# A nanobody against a HicA family toxin

The target is a bacterial toxin of the HicA family, part of a toxin–antitoxin addiction module.

Target sequence: MKYGELTKKLRRLGIEFRRQARGSHEIWWDPKRKLYTVIPNHPGKEIKRKTLAGILRDFGLKEDDLGRL

Starting nanobody sequence: QVQLVESGGGVVQAGGSLRLSCAASGSVISTYDVAWYRQAPGNVRRLVAAIDRRDGSTNYEDSVRGRFTISRDNAENTVSLQMNSLKPEDTAIYYCNVNRFDDDTDYFFNSWGQGTQVTVSS

This is the structural model for those sequences.
């Protein structure tokens, strides 16, 4: 799953871009639940499986939750 | 690395009470925002109650305000949720959470417990 697909699905759950961090890292958050994660923005590259799992875990989500979006 | 272990879940009659506890190891919870979340089947986790790390202020979901009380014990490194006047709609898996985000340093941390089931029967 690439950055664009992941962030599009996260926005459907009310998760928003918060700001740019160091390098390619972006701060994303759920304002209703006050949960945060870091997402690497590498254009055209697949997000590493471990990184994707961590992002989803930070929001208490599983890949099945993304498949419904 | 912080490990969180919830306990105190179970089956209780409507109108009853339960006290959930979350024991933390590997770090001091006073440095984090602490919270309880819950997840009913087919739903995402939703905030139940939280304590702000800086001023100790509490926040509650509207449906639990006045019935649930979040507290922390920094000496025992635990966070608790006292749940009174339980209703069938409170049935869920309850998760302990610690999190922190520092805008000025980009410090980020988030950890979840394994969850404890609470079932309220009528």
């Amino acid at each position: 799953m690439k950055y664009g697909e992941l962030t599009k699905k996260l926005r459907r759950l009310g998760i928003e871009f918060r700001r740019q961090a160091r390098g390619s890292h972006e701060i994303w958050w759920d304002p209703k639940r006050k949960l945060y994660t870091v997402i690497p923005n590498h254009p055209g590259k697949e997000i590493k499986r471990k990184t994707l799992a961590g992002i989803l875990r930070d929001f208490g989500l599983k890949e099945d939750d993304l498949g419904r979006l | 690395q912080v490990q969180l272990v919830e306990s105190g879940g179970g089956v209780v009659q409507a109108g009853g009470s339960l006290r959930l506890s979350c024991a933390a190891s590997g770090s001091v919870i006073s440095t984090y925002d602490v919270a309880w979340y819950r997840q009913a089947p087919g739903n995402v986790r939703r905030l139940v109650a939280a304590i702000d790390r800086r001023d100790g202020s509490t926040n509650y979901e509207d449906s639990v305000r006045g019935r649930f009380t979040i507290s922390r014990d920094n000496a025992e490194n635990t966070v608790s949720l006292q749940m009174n006047s339980l209703k069938p709609e409170d049935t869920a898996i309850y998760y302990c959470n610690v999190n922190r985000f520092d805008d000025d340093t980009d410090y980020f941390f988030n950890s979840w417990g394994q969850g404890t089931q609470v079932t309220v029967s009528s």

The site spans strands carrying target Arg18, Arg19, Ile27 and Lys34 to Val38, the adjoining loop residue Arg33, and a helix bearing Arg57 and Asp58. The nanobody meets it with its CDR3 loop and framework residues Tyr37, Arg45 and Trp112. Numbering runs sequentially along each chain, without an antibody scheme.

All structures here are computed, as is every judgment of whether a mutation helps, harms or preserves binding. Each mutant is built on the best design so far and compared with it.

## Tyrosine in place of Phe108

With tyrosine in place of CDR3 Phe108, the nanobody's predicted grip loosens. The phenylalanine lies against target Tyr36, Thr37, Val38 and Asp58. The mutant has no reliable pose, but an added hydroxyl may be hard to accommodate in this partly buried spot.

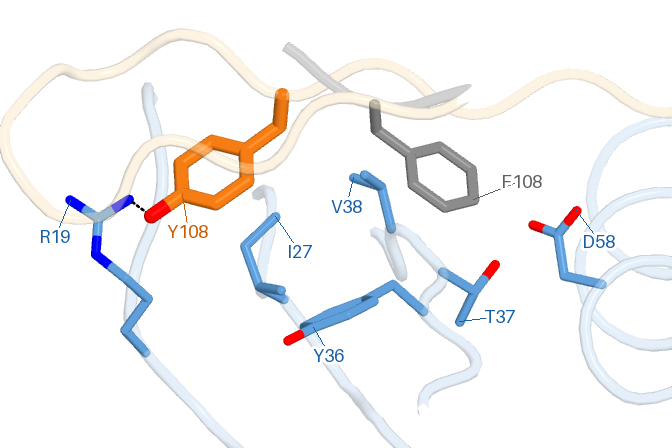
Tyrosine (orange) in place of Phe108 (gray), with target residues including Tyr36, Val38 and Asp58 in blue. The close-ups each come from a single predicted structure, whose polar contacts are dashed; the text follows the consensus of the predictions, so the two can differ.

## Glutamine in place of Asp103

For the binder carrying glutamine in place of Asp103, predicted association is disfavored. This CDR3 aspartate forms salt bridges with target Arg18 and Arg19, and its backbone hydrogen-bonds to Arg19. Glutamine's placement is uncertain, but a neutral amide cannot offer the arginines an opposite charge, which probably explains the loss.

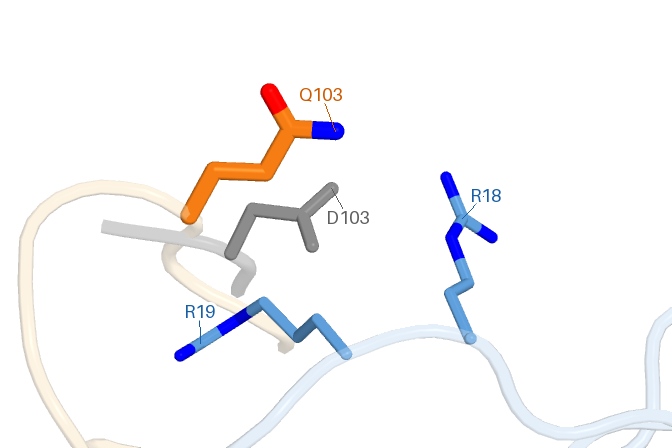
Glutamine in place of Asp103, with target Arg18 and Arg19.

## Glutamate in place of Asn110

Glutamate in place of CDR3 Asn110 seems to diminish predicted affinity sharply. The asparagine hydrogen-bonds to the backbone of target Asp58. No trustworthy pose emerges for glutamate; its extra length may fit poorly, and its charge could add repulsion from Asp58.

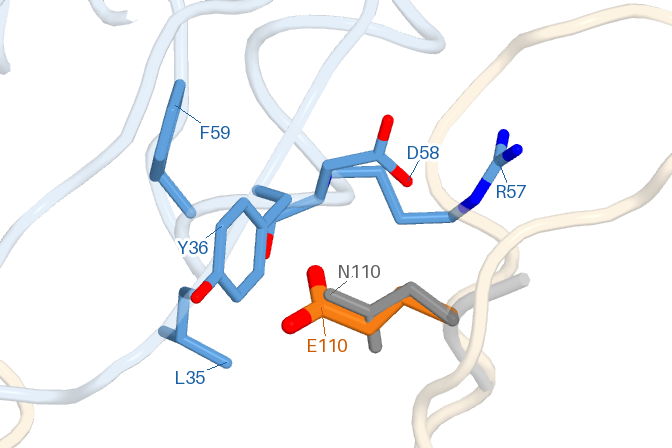
Glutamate in place of Asn110, laid onto the earlier design's pose, with target Arg57, Asp58 and Phe59.

## Leucine in place of Asp103

With leucine in place of Asp103, the modelled grip loosens greatly. The complex is too uncertain to read, but leucine's side chain offers target Arg18 and Arg19 neither charge nor hydrogen bonds. Its larger penalty than glutamine's suggests that polarity matters here too.

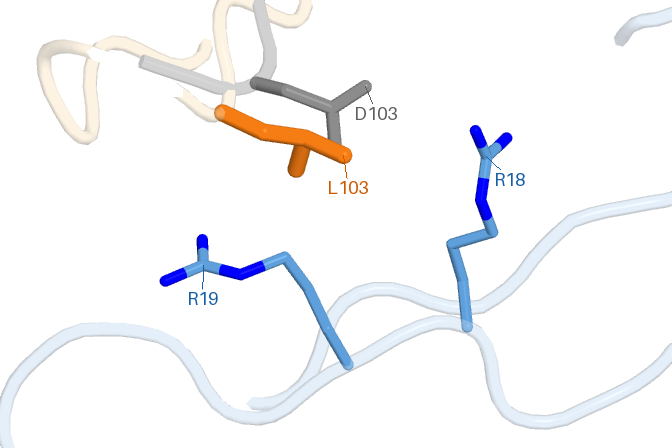
Leucine in place of Asp103, with target Arg18 and Arg19.

## Histidine, asparagines and tryptophan at 99, 101, 103 and 106

This mutant has histidine in place of Asn99, asparagines in place of Phe101 and Asp103, and tryptophan in place of Asp106; its predicted association is disfavored. In the starting CDR3, Asn99 only grazes target Lys34 and Leu35, while Phe101 rests on Ile27 and Tyr36. Asp106 pairs with target Arg19 and lies against Ala21. Removing both acids and a hydrophobic ring could be costly, but the pose is unresolved and no single mutation can be blamed.

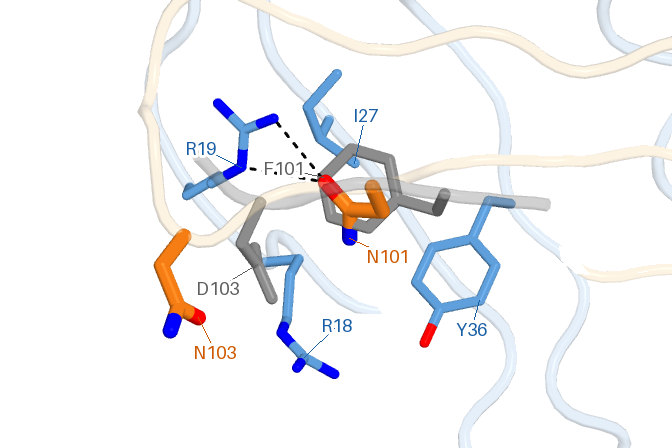
Asparagines in place of Phe101 and Asp103, with target Arg18, Arg19, Ile27 and Tyr36.

## Threonine in place of Asn110

Threonine in place of Asn110 seems to leave predicted affinity about intact. The hydrogen bond to target Asp58's backbone gives way to packing against that residue. Binder Asn99 settles against target Leu35, while binder Phe108 loses touch with Asp58. A compact side chain apparently fits, with gains and losses balancing. The design keeps Asn110.

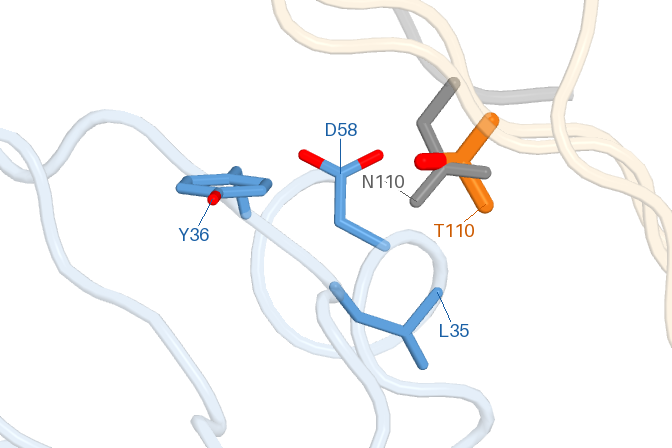
Threonine in place of Asn110, with target Leu35, Tyr36 and Asp58.

## Histidine in place of Asn110

With histidine in place of Asn110, the computed grip is far looser. Histidine can donate a hydrogen bond, as asparagine does to target Asp58, but its rigid ring needs more room. Crowding is plausible, although there is no dependable structure to confirm it.

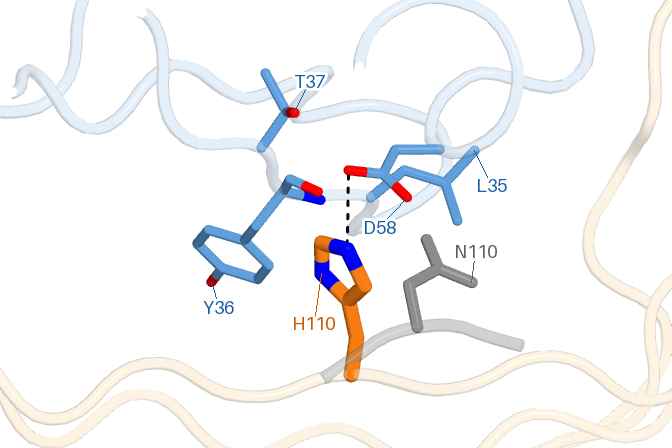
Histidine in place of Asn110, with target Tyr36, Thr37 and Asp58.

## Tyrosine in place of Asn110

For the binder carrying tyrosine in place of Asn110, predicted association is strongly disfavored. Again the pose is uncertain. Glutamate, histidine and tyrosine differ chemically but all exceed asparagine in size, which points to limited space beside target Asp58.

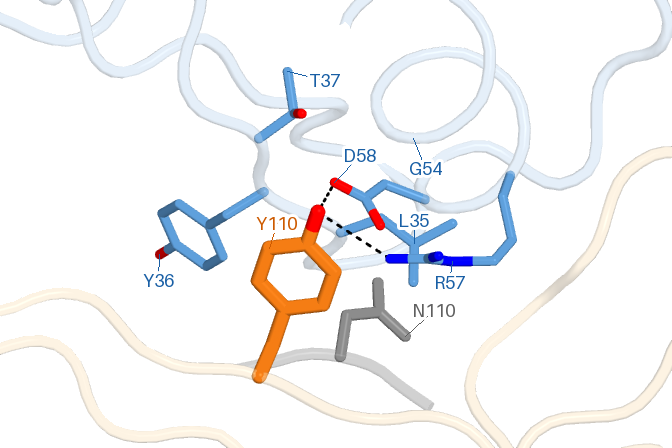
Tyrosine in place of Asn110, with target Tyr36, Gly54, Arg57 and Asp58.

## Phenylalanine in place of Asn97

Phenylalanine in place of Asn97 seems to enhance predicted affinity. At the start of CDR3, asparagine hardly reaches target Leu35, whereas the ring packs against it, probably burying more nonpolar surface. Framework Val44 also meets target Arg33, and binder Asn110 now hydrogen-bonds to Asp58 through that residue's side chain instead of its backbone. Phe97 is carried forward.

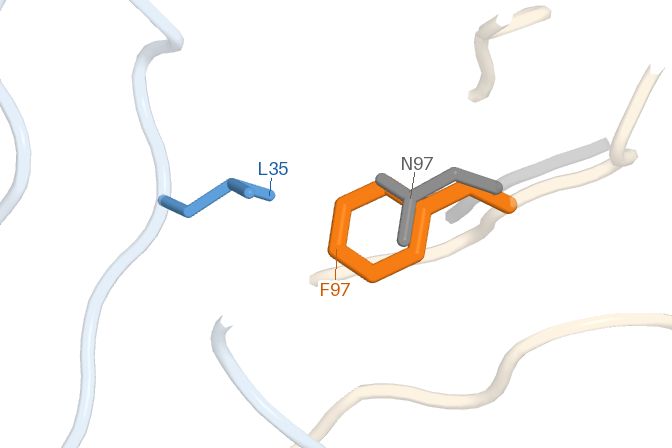
Phenylalanine in place of Asn97, with target Leu35.

## Glutamine in place of Asn99

With glutamine in place of CDR3 Asn99, the predicted grip tightens. Asparagine has no lasting target contact in this design. Glutamine hydrogen-bonds to the backbone of target Lys34 and Tyr36 and leans on Tyr36, so one extra methylene appears to bring the amide within reach of the strand. The gain comes even though binder Val44 leaves target Arg33 and binder Arg46 approaches the like-charged target Lys32. Gln99 joins Phe97 in the design.

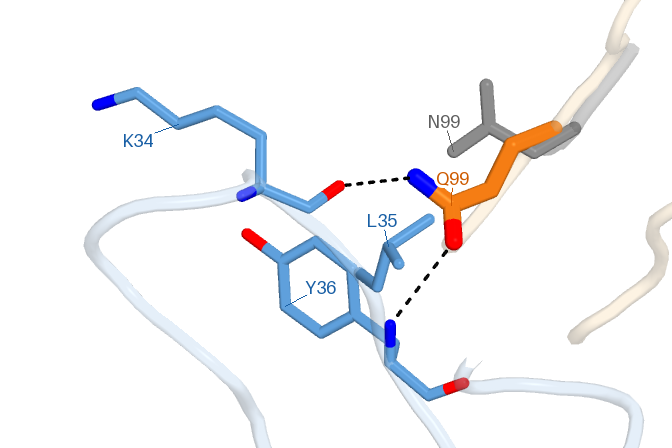
Glutamine in place of Asn99, with target Lys34, Leu35 and Tyr36.

## Serine, asparagine, isoleucine and arginine at 97, 101, 106 and 110

With serine in place of Phe97, asparagine in place of Phe101, isoleucine in place of Asp106 and arginine in place of Asn110, predicted association is heavily disfavored. Beforehand, Phe97 covers target Leu35, Phe101 touches Arg19 and Ile27, and Asn110 bonds to Asp58. Binder Asp106 pairs with Arg19, touches Ala21 and bonds to Arg22's backbone. All these interactions are at risk, and the ill-defined complex cannot show which matters most.

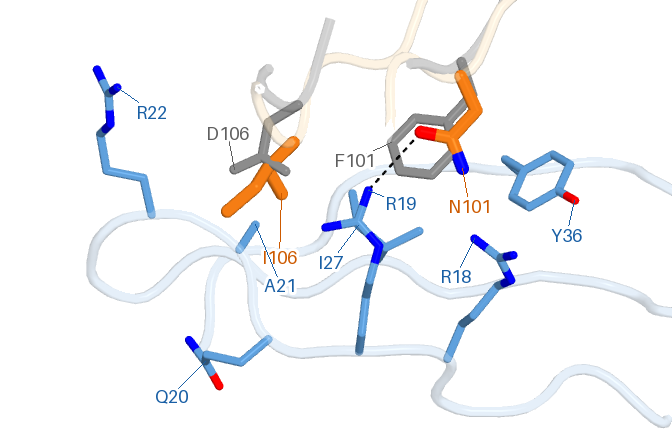
Isoleucine in place of Asp106 and asparagine in place of Phe101, with target Arg19, Ala21, Arg22 and Ile27.

## Lysine in place of Ser111

Lysine in place of Ser111 seems to leave predicted affinity essentially unchanged. This CDR3 serine only brushes target Arg57, and lysine finds no stable partner, suggesting a position peripheral to the interface. Ser111 stays.

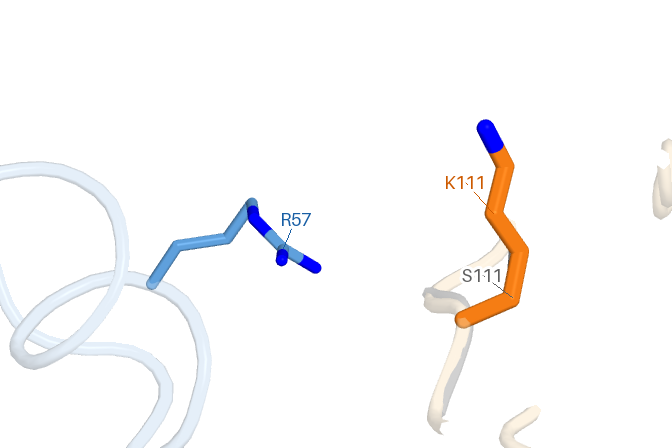
Lysine in place of Ser111, with target Arg57.

## Leucines, glutamate and lysine at 101, 108, 103 and 111

With leucines in place of Phe101 and Phe108, glutamate in place of Asp103 and lysine in place of Ser111, the modelled grip tightens. Leu101 packs against target Ile27 and Tyr36, where phenylalanine met Arg19 and Ile27. Leu108 keeps target Tyr36, Thr37 and Val38 but gives up Asp58. Glu103 retains the salt bridge to Arg19, losing the one to Arg18 and the backbone hydrogen bond. Lys111 remains unengaged, and binder Arg46 is no longer close to target Lys32.

The leucines may fit the strands better, and the eased repulsion may help, but the contacts do not clearly explain the gain. Lysine alone was neutral, and the other mutations are not isolated. All four are carried forward.

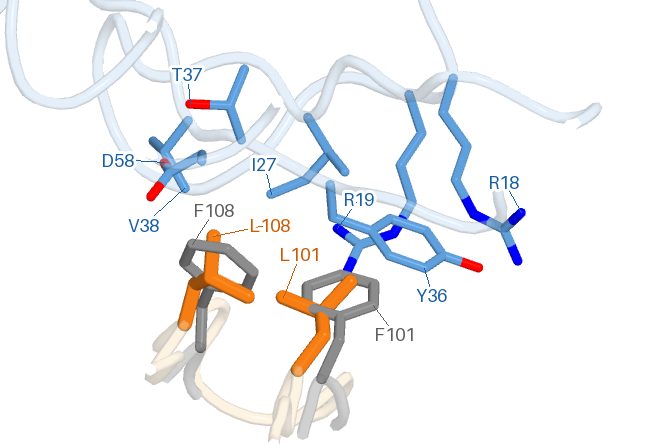
Leucines in place of Phe108 and Phe101, with target Ile27, Tyr36, Thr37 and Val38.

## Proline in place of Leu108

For the binder carrying proline in place of Leu108, predicted association is strongly disfavored. Proline still touches target Tyr36, Thr37 and Val38, and adds Ile27. The backbones of binder Asp102 and Thr105 gain hydrogen bonds to target Arg19, while binder Asp106 comes to rest on Arg22 and loses its salt bridge to Arg19. Proline's constrained backbone probably reshapes the loop, at a cost the new contacts do not repay.

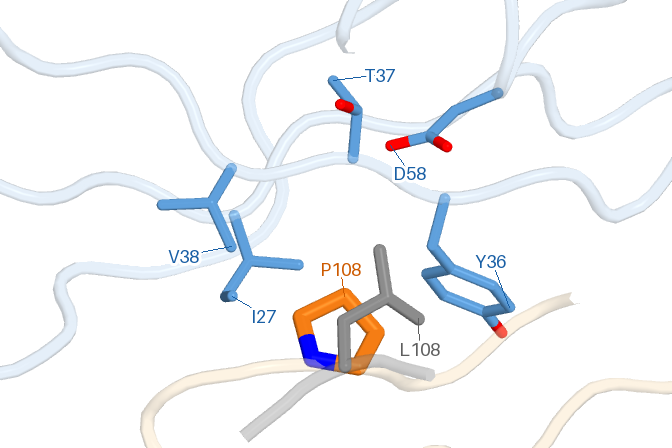
Proline in place of Leu108, with target Ile27, Tyr36, Thr37 and Val38.

## Glycine in place of Thr105

Glycine in place of CDR3 Thr105 seems to diminish predicted affinity greatly. Threonine only skims target Arg22 and the mutant lacks a reliable pose, so contacts do not explain this. Glycine may make the loop too flexible between Glu103 and Asp106, the binder's acids facing target Arg19.

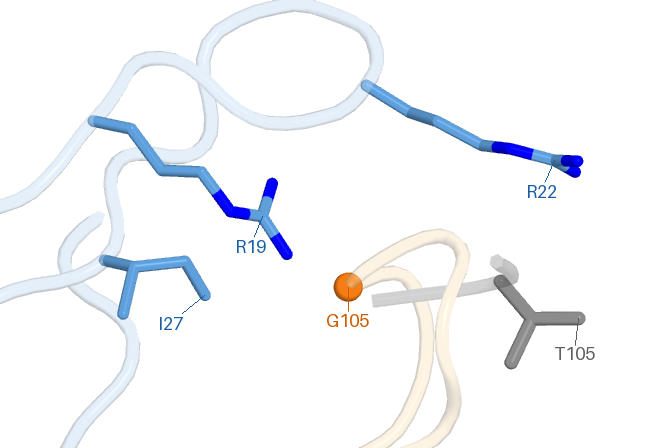
Glycine in place of Thr105, laid onto the earlier design's pose, with target Arg19, Arg22 and Ile27.

## Leucine in place of Phe97

With leucine in place of Phe97, the predicted grip loosens. Like the original asparagine, leucine scarcely reaches target Leu35. Framework Val44 and Trp112 also lose their packing against target Leu61 and Gly60, respectively. Being hydrophobic is apparently not enough here; the ring's reach seems to matter.

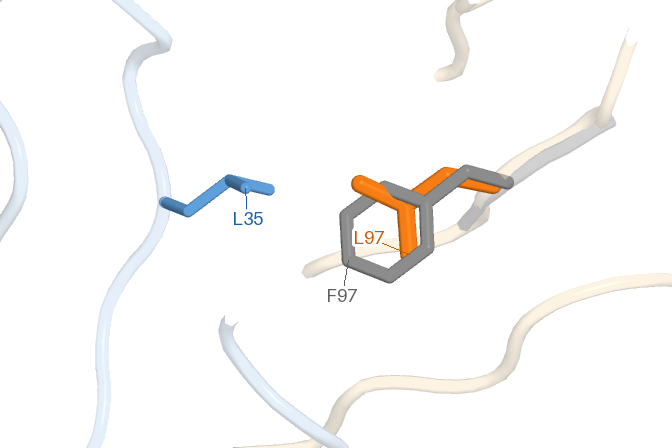
Leucine in place of Phe97, with target Leu35.

## Tryptophan, valine, arginine and lysine at 103, 106, 108 and 110

With tryptophan in place of Glu103, valine in place of Asp106, arginine in place of Leu108 and lysine in place of Asn110, computed association is severely disfavored. The mutations remove both acids paired with target Arg19, put charge where leucine met Tyr36 and Val38, and lengthen the side chain facing Asp58. Any of these could hurt, and no credible pose separates their effects.

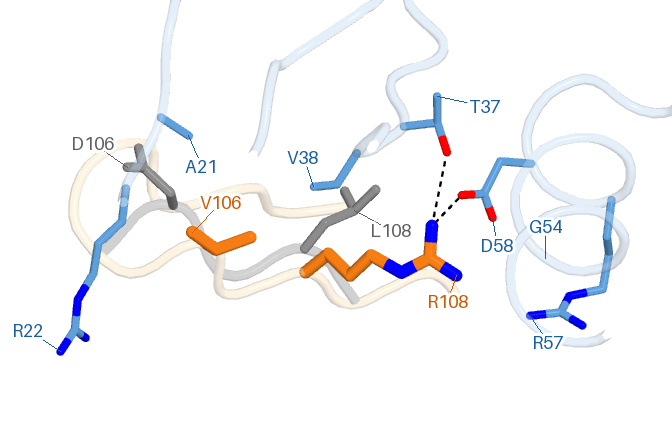
Valine in place of Asp106 and arginine in place of Leu108, with target Ala21, Arg22, Val38 and Asp58.

## Glutamine in place of Asn110

Glutamine in place of Asn110 seems to diminish predicted affinity sharply. It keeps the kind of amide that bonds to target Asp58 and adds only a methylene. Although its pose is uncertain, this supports a size limit and suggests that glutamate's earlier penalty did not depend on charge alone.

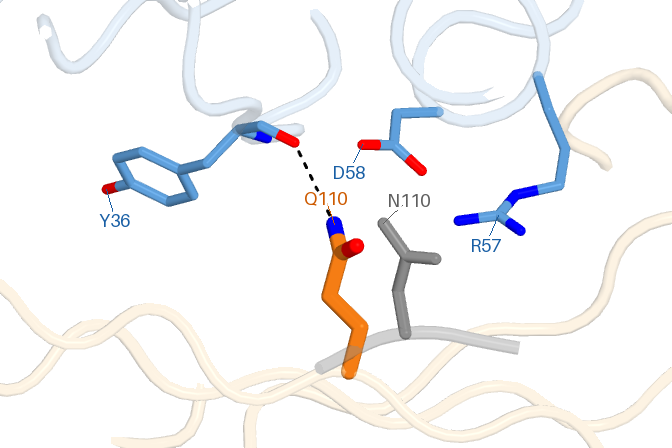
Glutamine in place of Asn110, with target Tyr36, Arg57 and Asp58.

## Serine in place of Asn110

With serine in place of Asn110, the modelled grip loosens. Serine still hydrogen-bonds to target Asp58, so the contacts offer no clear reason. It may fill the space less well than asparagine or threonine. Asn110 stays.

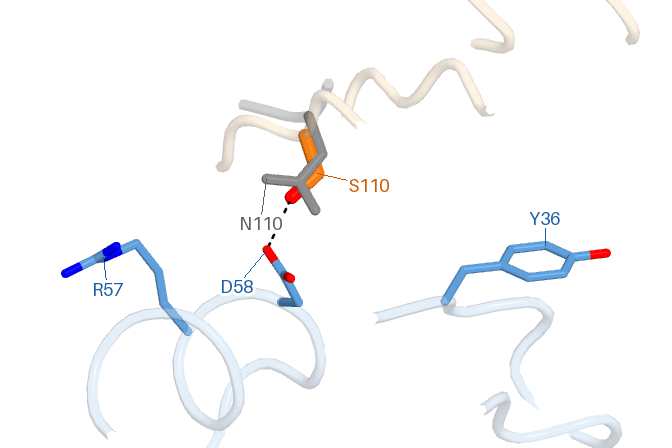
Serine in place of Asn110, with target Tyr36, Arg57 and Asp58.

## The final design

The best design overall carries Phe97, Gln99, Leu101, Glu103, Leu108 and Lys111. It is predicted to bind far better than the starting nanobody, with a confidently modelled interface.

Final sequence: QVQLVESGGGVVQAGGSLRLSCAASGSVISTYDVAWYRQAPGNVRRLVAAIDRRDGSTNYEDSVRGRFTISRDNAENTVSLQMNSLKPEDTAIYYCFVQRLDEDTDYLFNKWGQGTQVTVSS

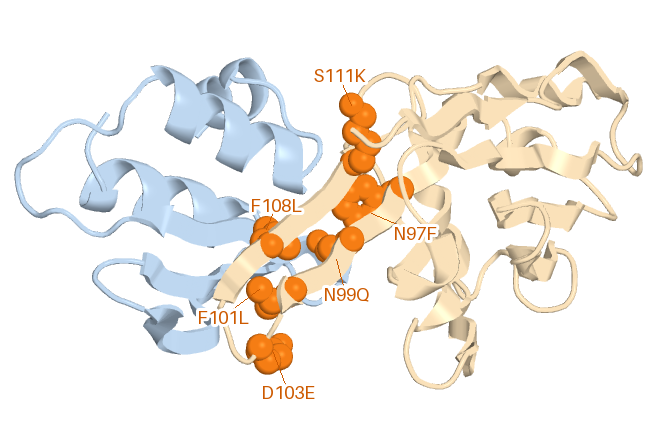
The final complex, with the target pale blue, the binder pale orange and side chains that differ from the start as orange spheres.

## What this target wants from a binder

The predictions favor close coverage of the target's strand from Lys34 to Val38. Binder position 97 does best with an aromatic ring against Leu35, and position 99 with an amide long enough to reach the strand's backbone. Nonpolar side chains at 101 and 108 cover target Ile27, Tyr36 and Val38; leucines serve, though their individual benefit is untested.

Target Arg19 is best met by acids at binder positions 103 and 106, with the more direct evidence at 103. Beside target Asp58, position 110 favors a compact polar residue: asparagine, or threonine as tested on the starting design. Position 111 tolerates serine or lysine.

Framework Tyr37, Arg45 and Trp112 hydrogen-bond to the target's backbone at Arg33 or Arg57, and Val44 rests on target Leu61. None was mutated, so their importance is inferred from contacts alone.

The predictions argue against a neutral residue at 103, serine or anything larger than asparagine at 110, leucine at 97 and tyrosine at 108. They also strongly disfavor glycine at 105 and proline at 108, probably because CDR3 must hold its shape to present these side chains together.